# Designing a minibinder against a Chryseobacterium ATP-binding protein

The target is an ATP-binding protein from Chryseobacterium, and the sequence used may be one domain of it. The binder is a 64-residue minibinder, changed by a few residues at a time.

Target: MIAETTITTEQRRNLFLCLKEALNNAYKHSRSDRLTLSFIQQEKEFMMKISDNGIGIDPGKPEGNGLRNMKRRMQEQNGHCEVTTEDGTHLFFRIEL

Starting design: QKEPEEIIYNYENLSLTRFKDGSWEGEADLKLDREFKKALKKAIKKKKVDSIVIEIFKIVLSIN

Folding the sequences together gives this model.
């Protein structure tokens, strides 16, 4: 029997806040009509991707507090957050379990 | 090589698959049409956005 890996309470809270921020961004800033969320949980890793099909992050504006906070939260949890802005906004989160 | 053991949950905009090696994958596809954006705006005003996020996360986090 394969043992299940548990996402900690703190990891759940940080993932929750990241999803909430991504949803707000898709509503407020992207003019997108679709948000795709995918998750993969493996024995030692949890990965989440949040993508919209909007106009992406405005390169003429400074990085907002939400994105900065997501990156900081992931770093504090031994995780990683990447953002790409081609053809929408694409957020990648990886957390060690 | 991953083989699905069982599709644990499959609904119109949300799916979850558990594999025999203990891993799992989930997908959610949220249409941000006018009706959804209107509902989201109302939820933001009433501080109920968390319940929408909670419903999405229940599937992902219930597999601990």
């Amino acid at each position: 029997m394969i043992a299940e890996t548990t996402i900690t309470t703190e990891q759940r809270r940080n993932l929750f806040l990241c999803l909430k921020e991504a949803l707000n961004n898709a509503y407020k800033h992207s003019r997108s009509d679709r948000l795709t969320l995918s998750f993969i949980q493996q024995e030692k890793e949890f990965m989440m991707k949040i993508s919209d099909n909007g106009i992406g992050i405005d390169p003429g504006k400074p990085e907002g507090n939400g994105l900065r906070n997501m990156k900081r939260r992931m770093q504090e949890q031994n995780g990683h957050c990447e953002v790409t802005t081609e053809d929408g906004t694409h957020l990648f989160f990886r957390i060690e379990l | 090589q991953k083989e699905p053991e069982e599709i644990i949950y499959n609904y119109e905009n949300l799916s979850l698959t558990r594999f025999k090696d203990g891993s799992w994958e989930g997908e959610a596809d949220l249409k941000l049409d006018r009706e959804f954006k209107k509902a989201l705006k109302k939820a933001i005003k009433k501080k109920k956005v968390d319940s929408i996020v909670i419903e999405i996360f229940k599937i992902v986090l219930s597999i601990n």

The site on the target combines a helical face, running from Arg12 to Lys28, with a strand from Arg34 to Gln42. Phe46 and Met48 on a neighboring strand add to it, as do loop residues such as Ile7, His29 and Ser32. Much of this surface is greasy, with Arg12, Lys20 and Arg34 supplying positive charge.

Structures and outcomes alike are computed, not measured: each effect below rests on how a structure prediction model scores the interface. The starting design has no reliable predicted placement on the target. Each step edits the best design so far, the incumbent.

## 1. L30Y and I54D

Leu30 on the binder's third strand becomes tyrosine, and Ile54 on its second helix becomes aspartate. The pair scores above the start and becomes the incumbent. Tyr30 now pairs backbone to backbone with target Leu35, while Asp54 has no lasting contact. With no trustworthy earlier pose to compare, the contacts cannot say which edit helps.

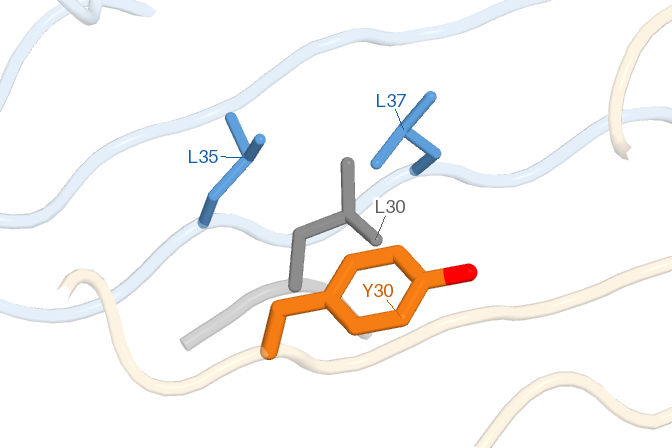
L30Y near target Leu35 and Leu37, with the old side chain gray, the new one orange and the target's residues blue. Each close-up shows one of several predicted models, with close polar atoms joined by dashes; a bond that most other predictions lack is treated as absent in the text.

## 2. D29E and I56A

These edits fall on strand 3 and helix 2. The result is level with the incumbent, which stays, keeping Asp29 and Ile56. Asp29 forms a salt bridge with target Arg34, and Glu29 keeps it, probably because the charge is the same. Ile56 rests against Leu37 and Phe39, a contact Ala56 loses. Small gains elsewhere, such as Phe57 meeting Phe39, come with the loss of backbone hydrogen bonds from Ile44 and Lys46 to Lys20.

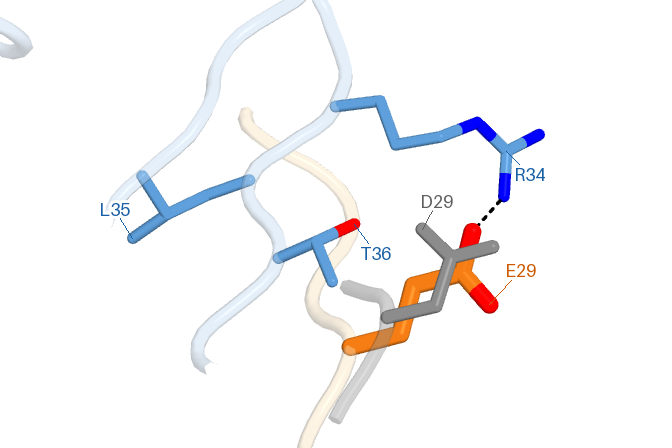
D29E beside target Arg34, Leu35 and Thr36.

## 3. S23Q and F57M

Ser23 opens strand 3, and Phe57 sits on helix 2. With both changed, the modelled interaction gets weaker, and the incumbent stays. Before the edits, Ser23 touches target Gln42 and Phe57 nestles against Leu15, Phe16 and Leu19. The variant has no dependable pose, so its new contacts cannot be read. Methionine's lack of an aromatic ring may matter in that greasy pocket, but S23Q could share the blame.

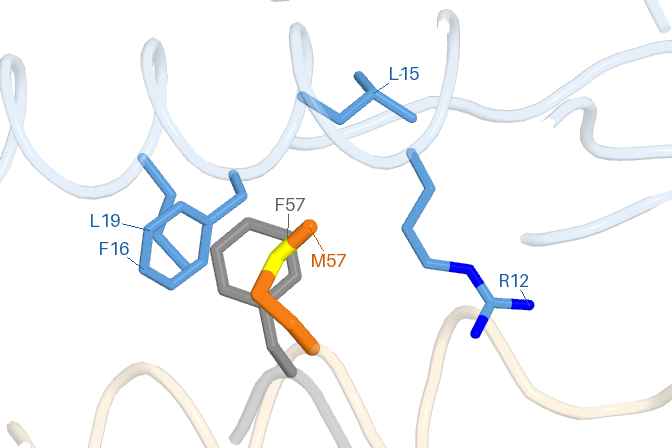
F57M by target Arg12, Leu15, Phe16 and Leu19.

## 4. Y30M and I56Q

Far below the incumbent is where this pair scores, so Tyr30 and Ile56 both stay. In the incumbent, Tyr30 pairs through its backbone with target Leu35, and Ile56 covers Leu37 and Phe39. The prediction no longer places the variant reliably. Glutamine's polar group may sit poorly against that greasy pair, though the two edits cannot be separated.

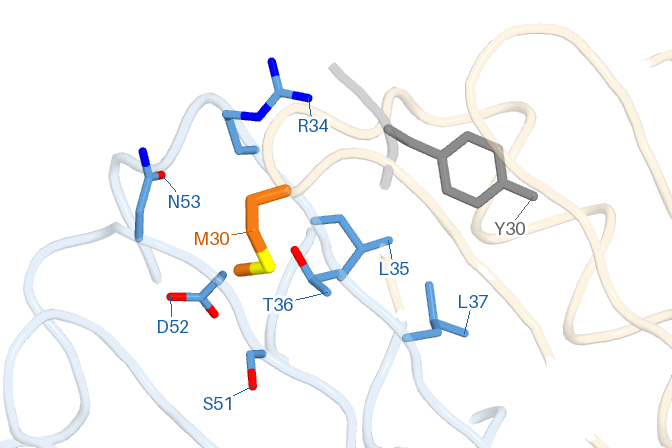
Y30M, laid onto the earlier design's pose, near target Arg34, Leu35, Thr36 and Leu37.

## 5. L32F and K41M

One edit is in the loop after strand 3, the other on helix 1. Together they score below the incumbent, which is unchanged. Leu32 pairs by backbone with target Asp33 and lies along Ser32, Arg34 and Leu35; Lys41 leans on Tyr27. The variant's pose is too uncertain to show what replaces these contacts. Phenylalanine's bulkier ring may fit the loop less well, but the loss of charge at 41 is just as open an explanation.

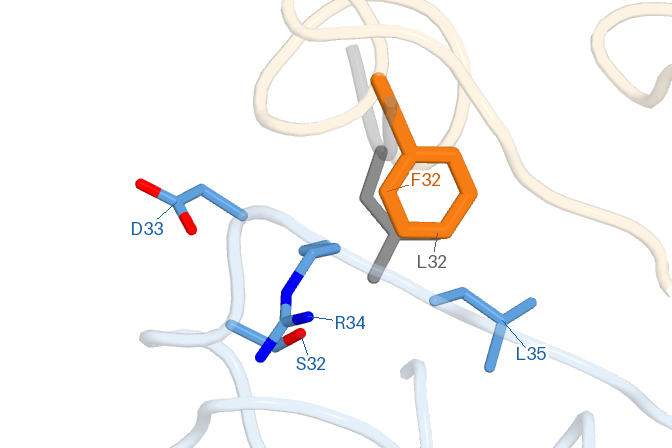
L32F among target Ser32, Asp33, Arg34 and Leu35.

## 6. G26F, L32M and I44L

Strand 3, the following loop and helix 1 each take one edit. The modelled interaction gets stronger, and all three are carried forward. Phe26 keeps glycine's backbone pairing with target Phe39 and adds side-chain contact with it. Met32 keeps the pairing with Asp33 and most of leucine's neighbors. Leu44 gives up a backbone hydrogen bond to Lys20 but covers Lys20, Leu23 and Asn24. An aromatic side chain where there was none probably suits Phe39, though the gain belongs to the trio.

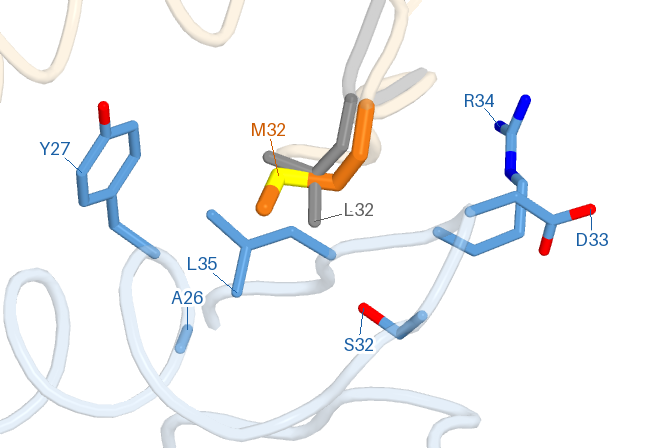
L32M by target Ala26, Tyr27, Ser32, Asp33, Arg34 and Leu35.

## 7. A28I and V49L

Ala28 lies mid-strand and Val49 on helix 2. This version scores above the incumbent and replaces it. Ile28 retains the backbone pairing with target Leu37 and now also covers its side chain; residue 49 has no lasting contact before or after. Tyr30 gains contact with Leu35 and Glu27 a hydrogen bond to Ser38, while Trp24 loses one to Gln41. The larger greasy side chain at 28 is a likely contributor.

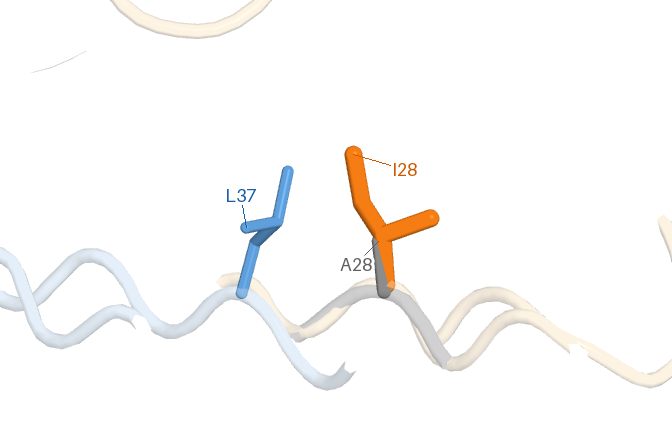
A28I facing target Leu37.

## 8. R34K and K37R

Both edits are on helix 1. The design drops far below the incumbent, and neither is kept. Binder residue 34 has no lasting contact in either form. Lys37 only grazes target Tyr27 and Ser32, whereas Arg37's side chain hydrogen-bonds to the backbone of Ser32. That looks like a local improvement, so the contacts do not explain so large a fall. Elsewhere, Trp24 loses Phe46 and Glu27 loses its hydrogen bond to Ser38.

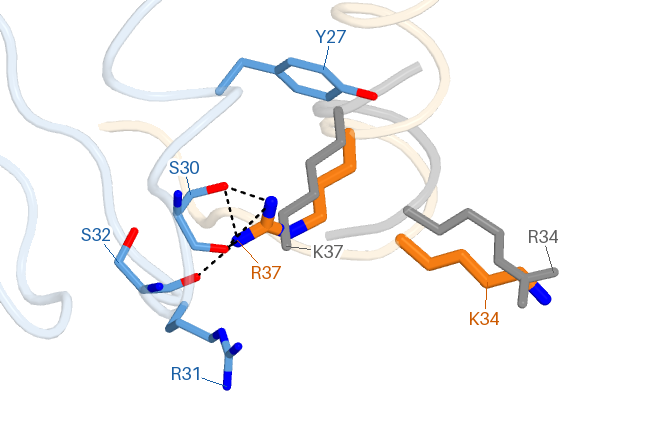
K37R and R34K near target Tyr27, Ser30, Arg31 and Ser32.

## 9. K37R and F57L

K37R returns, now with a helix 2 edit. The modelled interaction is far weaker, and the incumbent stands. Arg37's side chain hydrogen-bonds to the backbone of target Ser30. Leu57 still meets Leu15, Phe16 and Leu19 but loses Arg12. The whole pose also shifts: Trp24's backbone pairing moves from Gln41 to Phe39, and Ser23 moves from Gln42 to Ile40. Leucine's smaller, ringless side chain may hold the helix less well, but K37R is not ruled out.

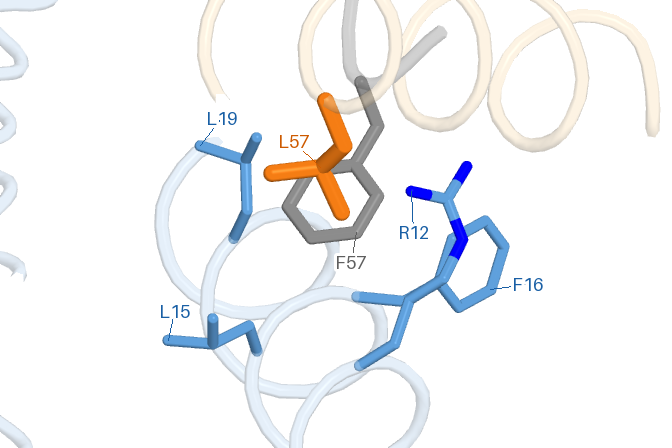
F57L against target Arg12, Leu15, Phe16 and Leu19.

## 10. W24V, R34K, K37R and D54N

The helix 1 pair from step 8 is joined by one edit on strand 3 and one on helix 2. This set scores above the incumbent, and all four are carried forward. Val24 keeps the backbone pairing with target Gln41 but drops tryptophan's contacts with Phe39, Gln41 and Phe46. Arg37's side chain now hydrogen-bonds to the backbone of Tyr27, His29 and Ser32. Asn54 trades Phe16 for a light touch on Arg12. Since R34K and K37R alone score far lower, W24V and D54N, singly or together, must change the outcome. Losing tryptophan's bulk may help, but the contacts do not settle it.

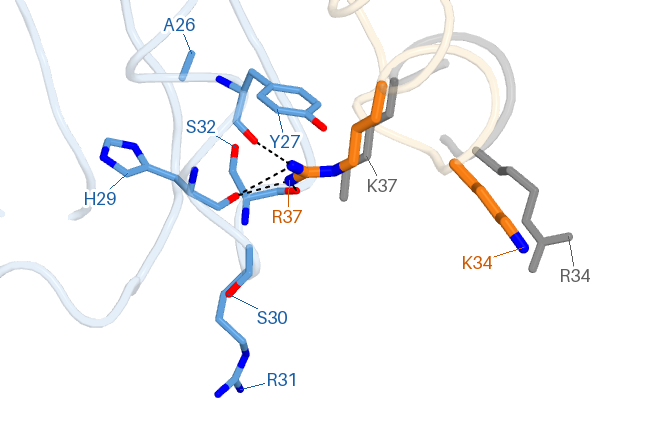
K37R and R34K by target Ala26, Tyr27, His29, Ser30, Arg31 and Ser32.

## 11. F36L, R37Y and L40A

All three edits fall on helix 1. They take the design far below the incumbent, which is retained. Phe36 covers target Leu35, Arg37 holds its hydrogen bonds to the Tyr27, His29 and Ser32 backbone, and Leu40 sits on Tyr27. No reliable placement survives. Tyrosine cannot match arginine's capacity for several hydrogen bonds, which may be one cause among three.

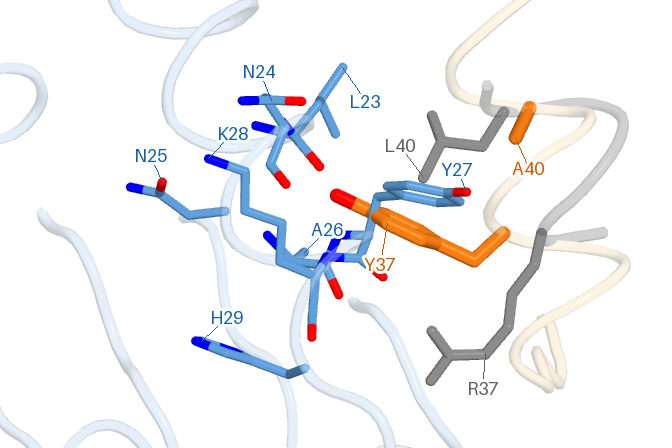
R37Y and L40A, laid onto the earlier design's pose, near target Leu23, Asn24, Tyr27 and His29.

## 12. L44K and I56L

With one edit on each helix, the variant scores far below the incumbent, so Leu44 and Ile56 remain. Leu44 covers target Lys20, Leu23 and Asn24; Lys44 keeps only a hydrogen bond to Asn24. Leu56 swaps isoleucine's contact with Phe39 for a faint one with Leu37. The strand shifts as well, with Val24 pairing with Phe39 instead of Gln41. Placing a lysine near Lys20 probably adds repulsion, though I56L may contribute.

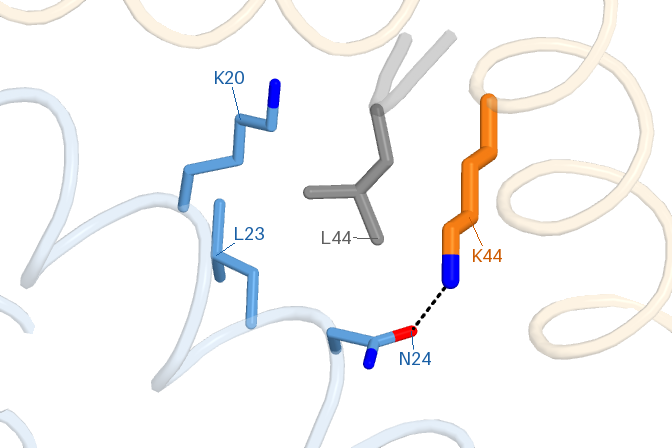
L44K beside target Lys20, Leu23 and Asn24.

## 13. F26R and Y30W

Two strand 3 residues change, and the modelled interaction becomes far weaker; the incumbent holds. Arg26 keeps the backbone pairing with target Phe39 but loses the side-chain contact. Trp30 reproduces tyrosine's contacts with Leu35 and Leu37. Asp50 gains a salt bridge with Lys20, while Asp21 loses its backbone hydrogen bond to Gln42. Suspicion falls on the charged side chain facing Phe39, but Y30W is not cleared.

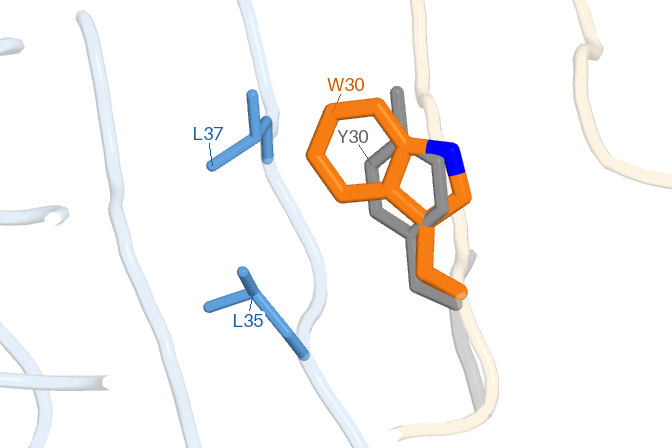
Y30W near target Leu35 and Leu37.

## 14. F26L, Y30D and F57Y

Two strand edits and one on helix 2 leave the design far below the incumbent, and none is kept. Phe26 pairs with and covers target Phe39, and Tyr30 does the same for Leu35 while also touching Leu37. Phe57 reaches Arg12, Leu15, Phe39, Phe46 and Met48. The variant has no pose worth reading. Aspartate's charge is a plausible misfit beside two leucines, but the other edits may matter as much.

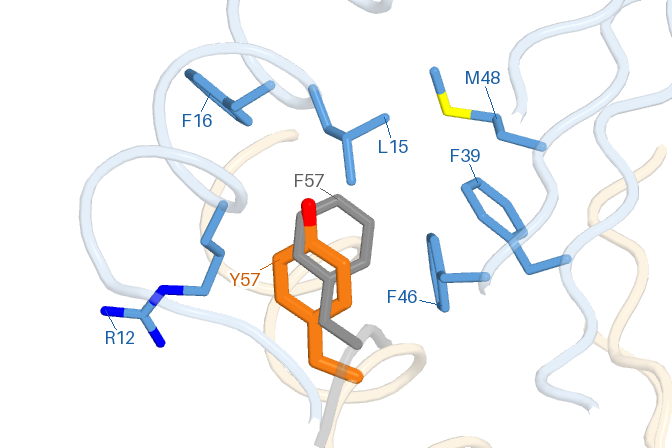
F57Y among target Arg12, Leu15, Phe16, Phe39, Phe46 and Met48.

## 15. D50Y and V53P

Both edits lie on helix 2. The result is far below the incumbent, which does not change. Tyr50 keeps aspartate's contact with target Phe16 and adds Lys20, while Pro53 still meets Phe16 and Leu19. The local contacts therefore hide the problem. Proline tends to disrupt a helix, which may be the cost here. Farther away, Phe26 loses its side-chain contact with Phe39, and Glu25 its hydrogen bond to Ser38.

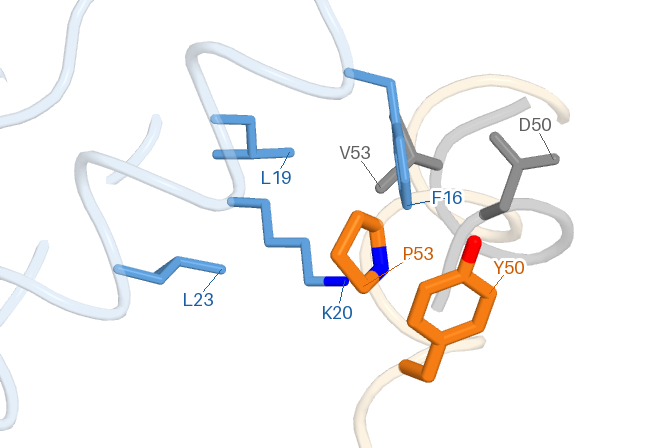
V53P and D50Y by target Phe16, Leu19, Lys20 and Leu23.

## 16. D29I and D50Q

Strand 3 and helix 2 each lose an aspartate. The variant scores above the incumbent and takes its place. Asp29 hydrogen-bonds to target Thr36, whereas Ile29 lies against Arg34. Gln50 keeps the contact with Phe16. Met32 and Leu44 both gain Tyr27, which Arg37 no longer packs against. These modest changes only partly account for the gain; isoleucine may simply suit the greasy part of Arg34's side chain.

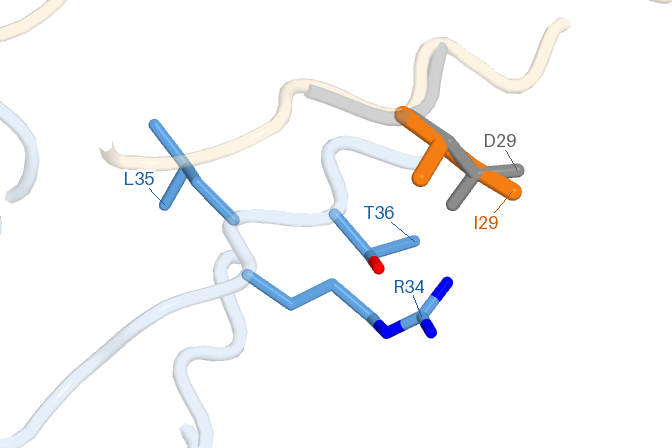
D29I near target Arg34, Leu35 and Thr36.

## 17. N54D and F57L

Two helix 2 edits score below the incumbent, so Asn54 and Phe57 stay. Asn54 rests on target Arg12, which Asp54 only skims despite its opposite charge. Leu57 meets Ile7, Arg12 and Phe46 but gives up Leu15, Phe39 and Met48. Met32 and Leu44 also lose Tyr27. Leucine's smaller side chain probably covers less of this pocket, though N54D may share the cost.

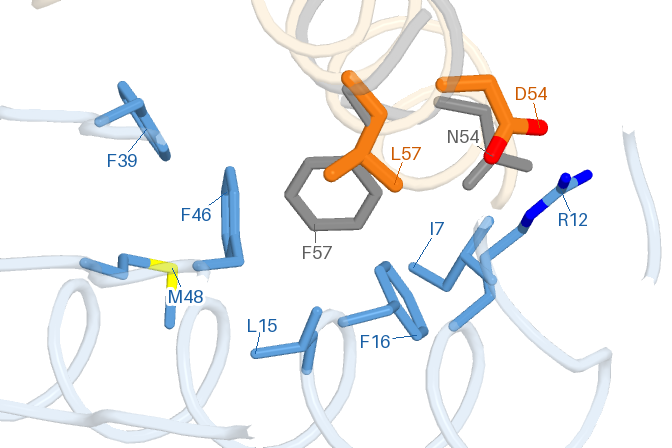
F57L and N54D by target Ile7, Arg12, Leu15, Phe39, Phe46 and Met48.

## The best design

The version from step 16 is the overall best, and it scores far above the start with a confident predicted interface.

Final design: QKEPEEIIYNYENLSLTRFKDGSVEFEIIYKMDKEFRKALKKALKKKKLQSIVNEIFKIVLSIN

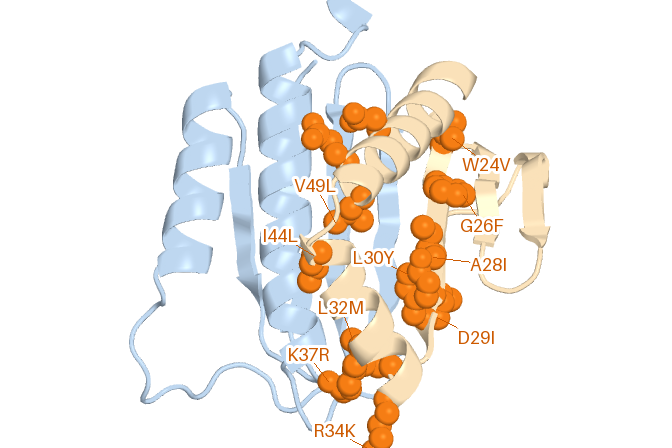
The whole final complex, target pale blue and binder pale orange, with side chains that differ from the start as orange spheres.

## What this target wants from a binder

The predictions favor a binder strand lying along target residues 33 to 41. Val24, Phe26, Ile28, Tyr30 and Met32 pair by backbone with Gln41, Phe39, Leu37, Leu35 and Asp33. Greasy or aromatic side chains look best at 26, 28 and 30. Arginine at 26 and aspartate at 30 appear only in designs that score far lower, always alongside other edits. At 29, aspartate and glutamate score level, and isoleucine belongs to a better pair.

On helix 1, the predictions favor leucine at 40 and 44, over Leu23 and Tyr27, and do not favor a lysine at 44 near Lys20. Arginine at 37 can hold the Tyr27, His29 and Ser32 backbone, but its value depends on the rest of the design: it is present in two far weaker variants as well as in the best one.

On helix 2, phenylalanine at 57 is the steadiest preference. Methionine, leucine and tyrosine all come with lower scores, though never as the only edit. Isoleucine at 56 is less clear-cut, since the pair containing alanine there scores level. Valine at 53 fits Phe16 and Leu19, and proline within this helix is best avoided. Asparagine at 54 near Arg12 is a reasonable choice, still awaiting a test on its own.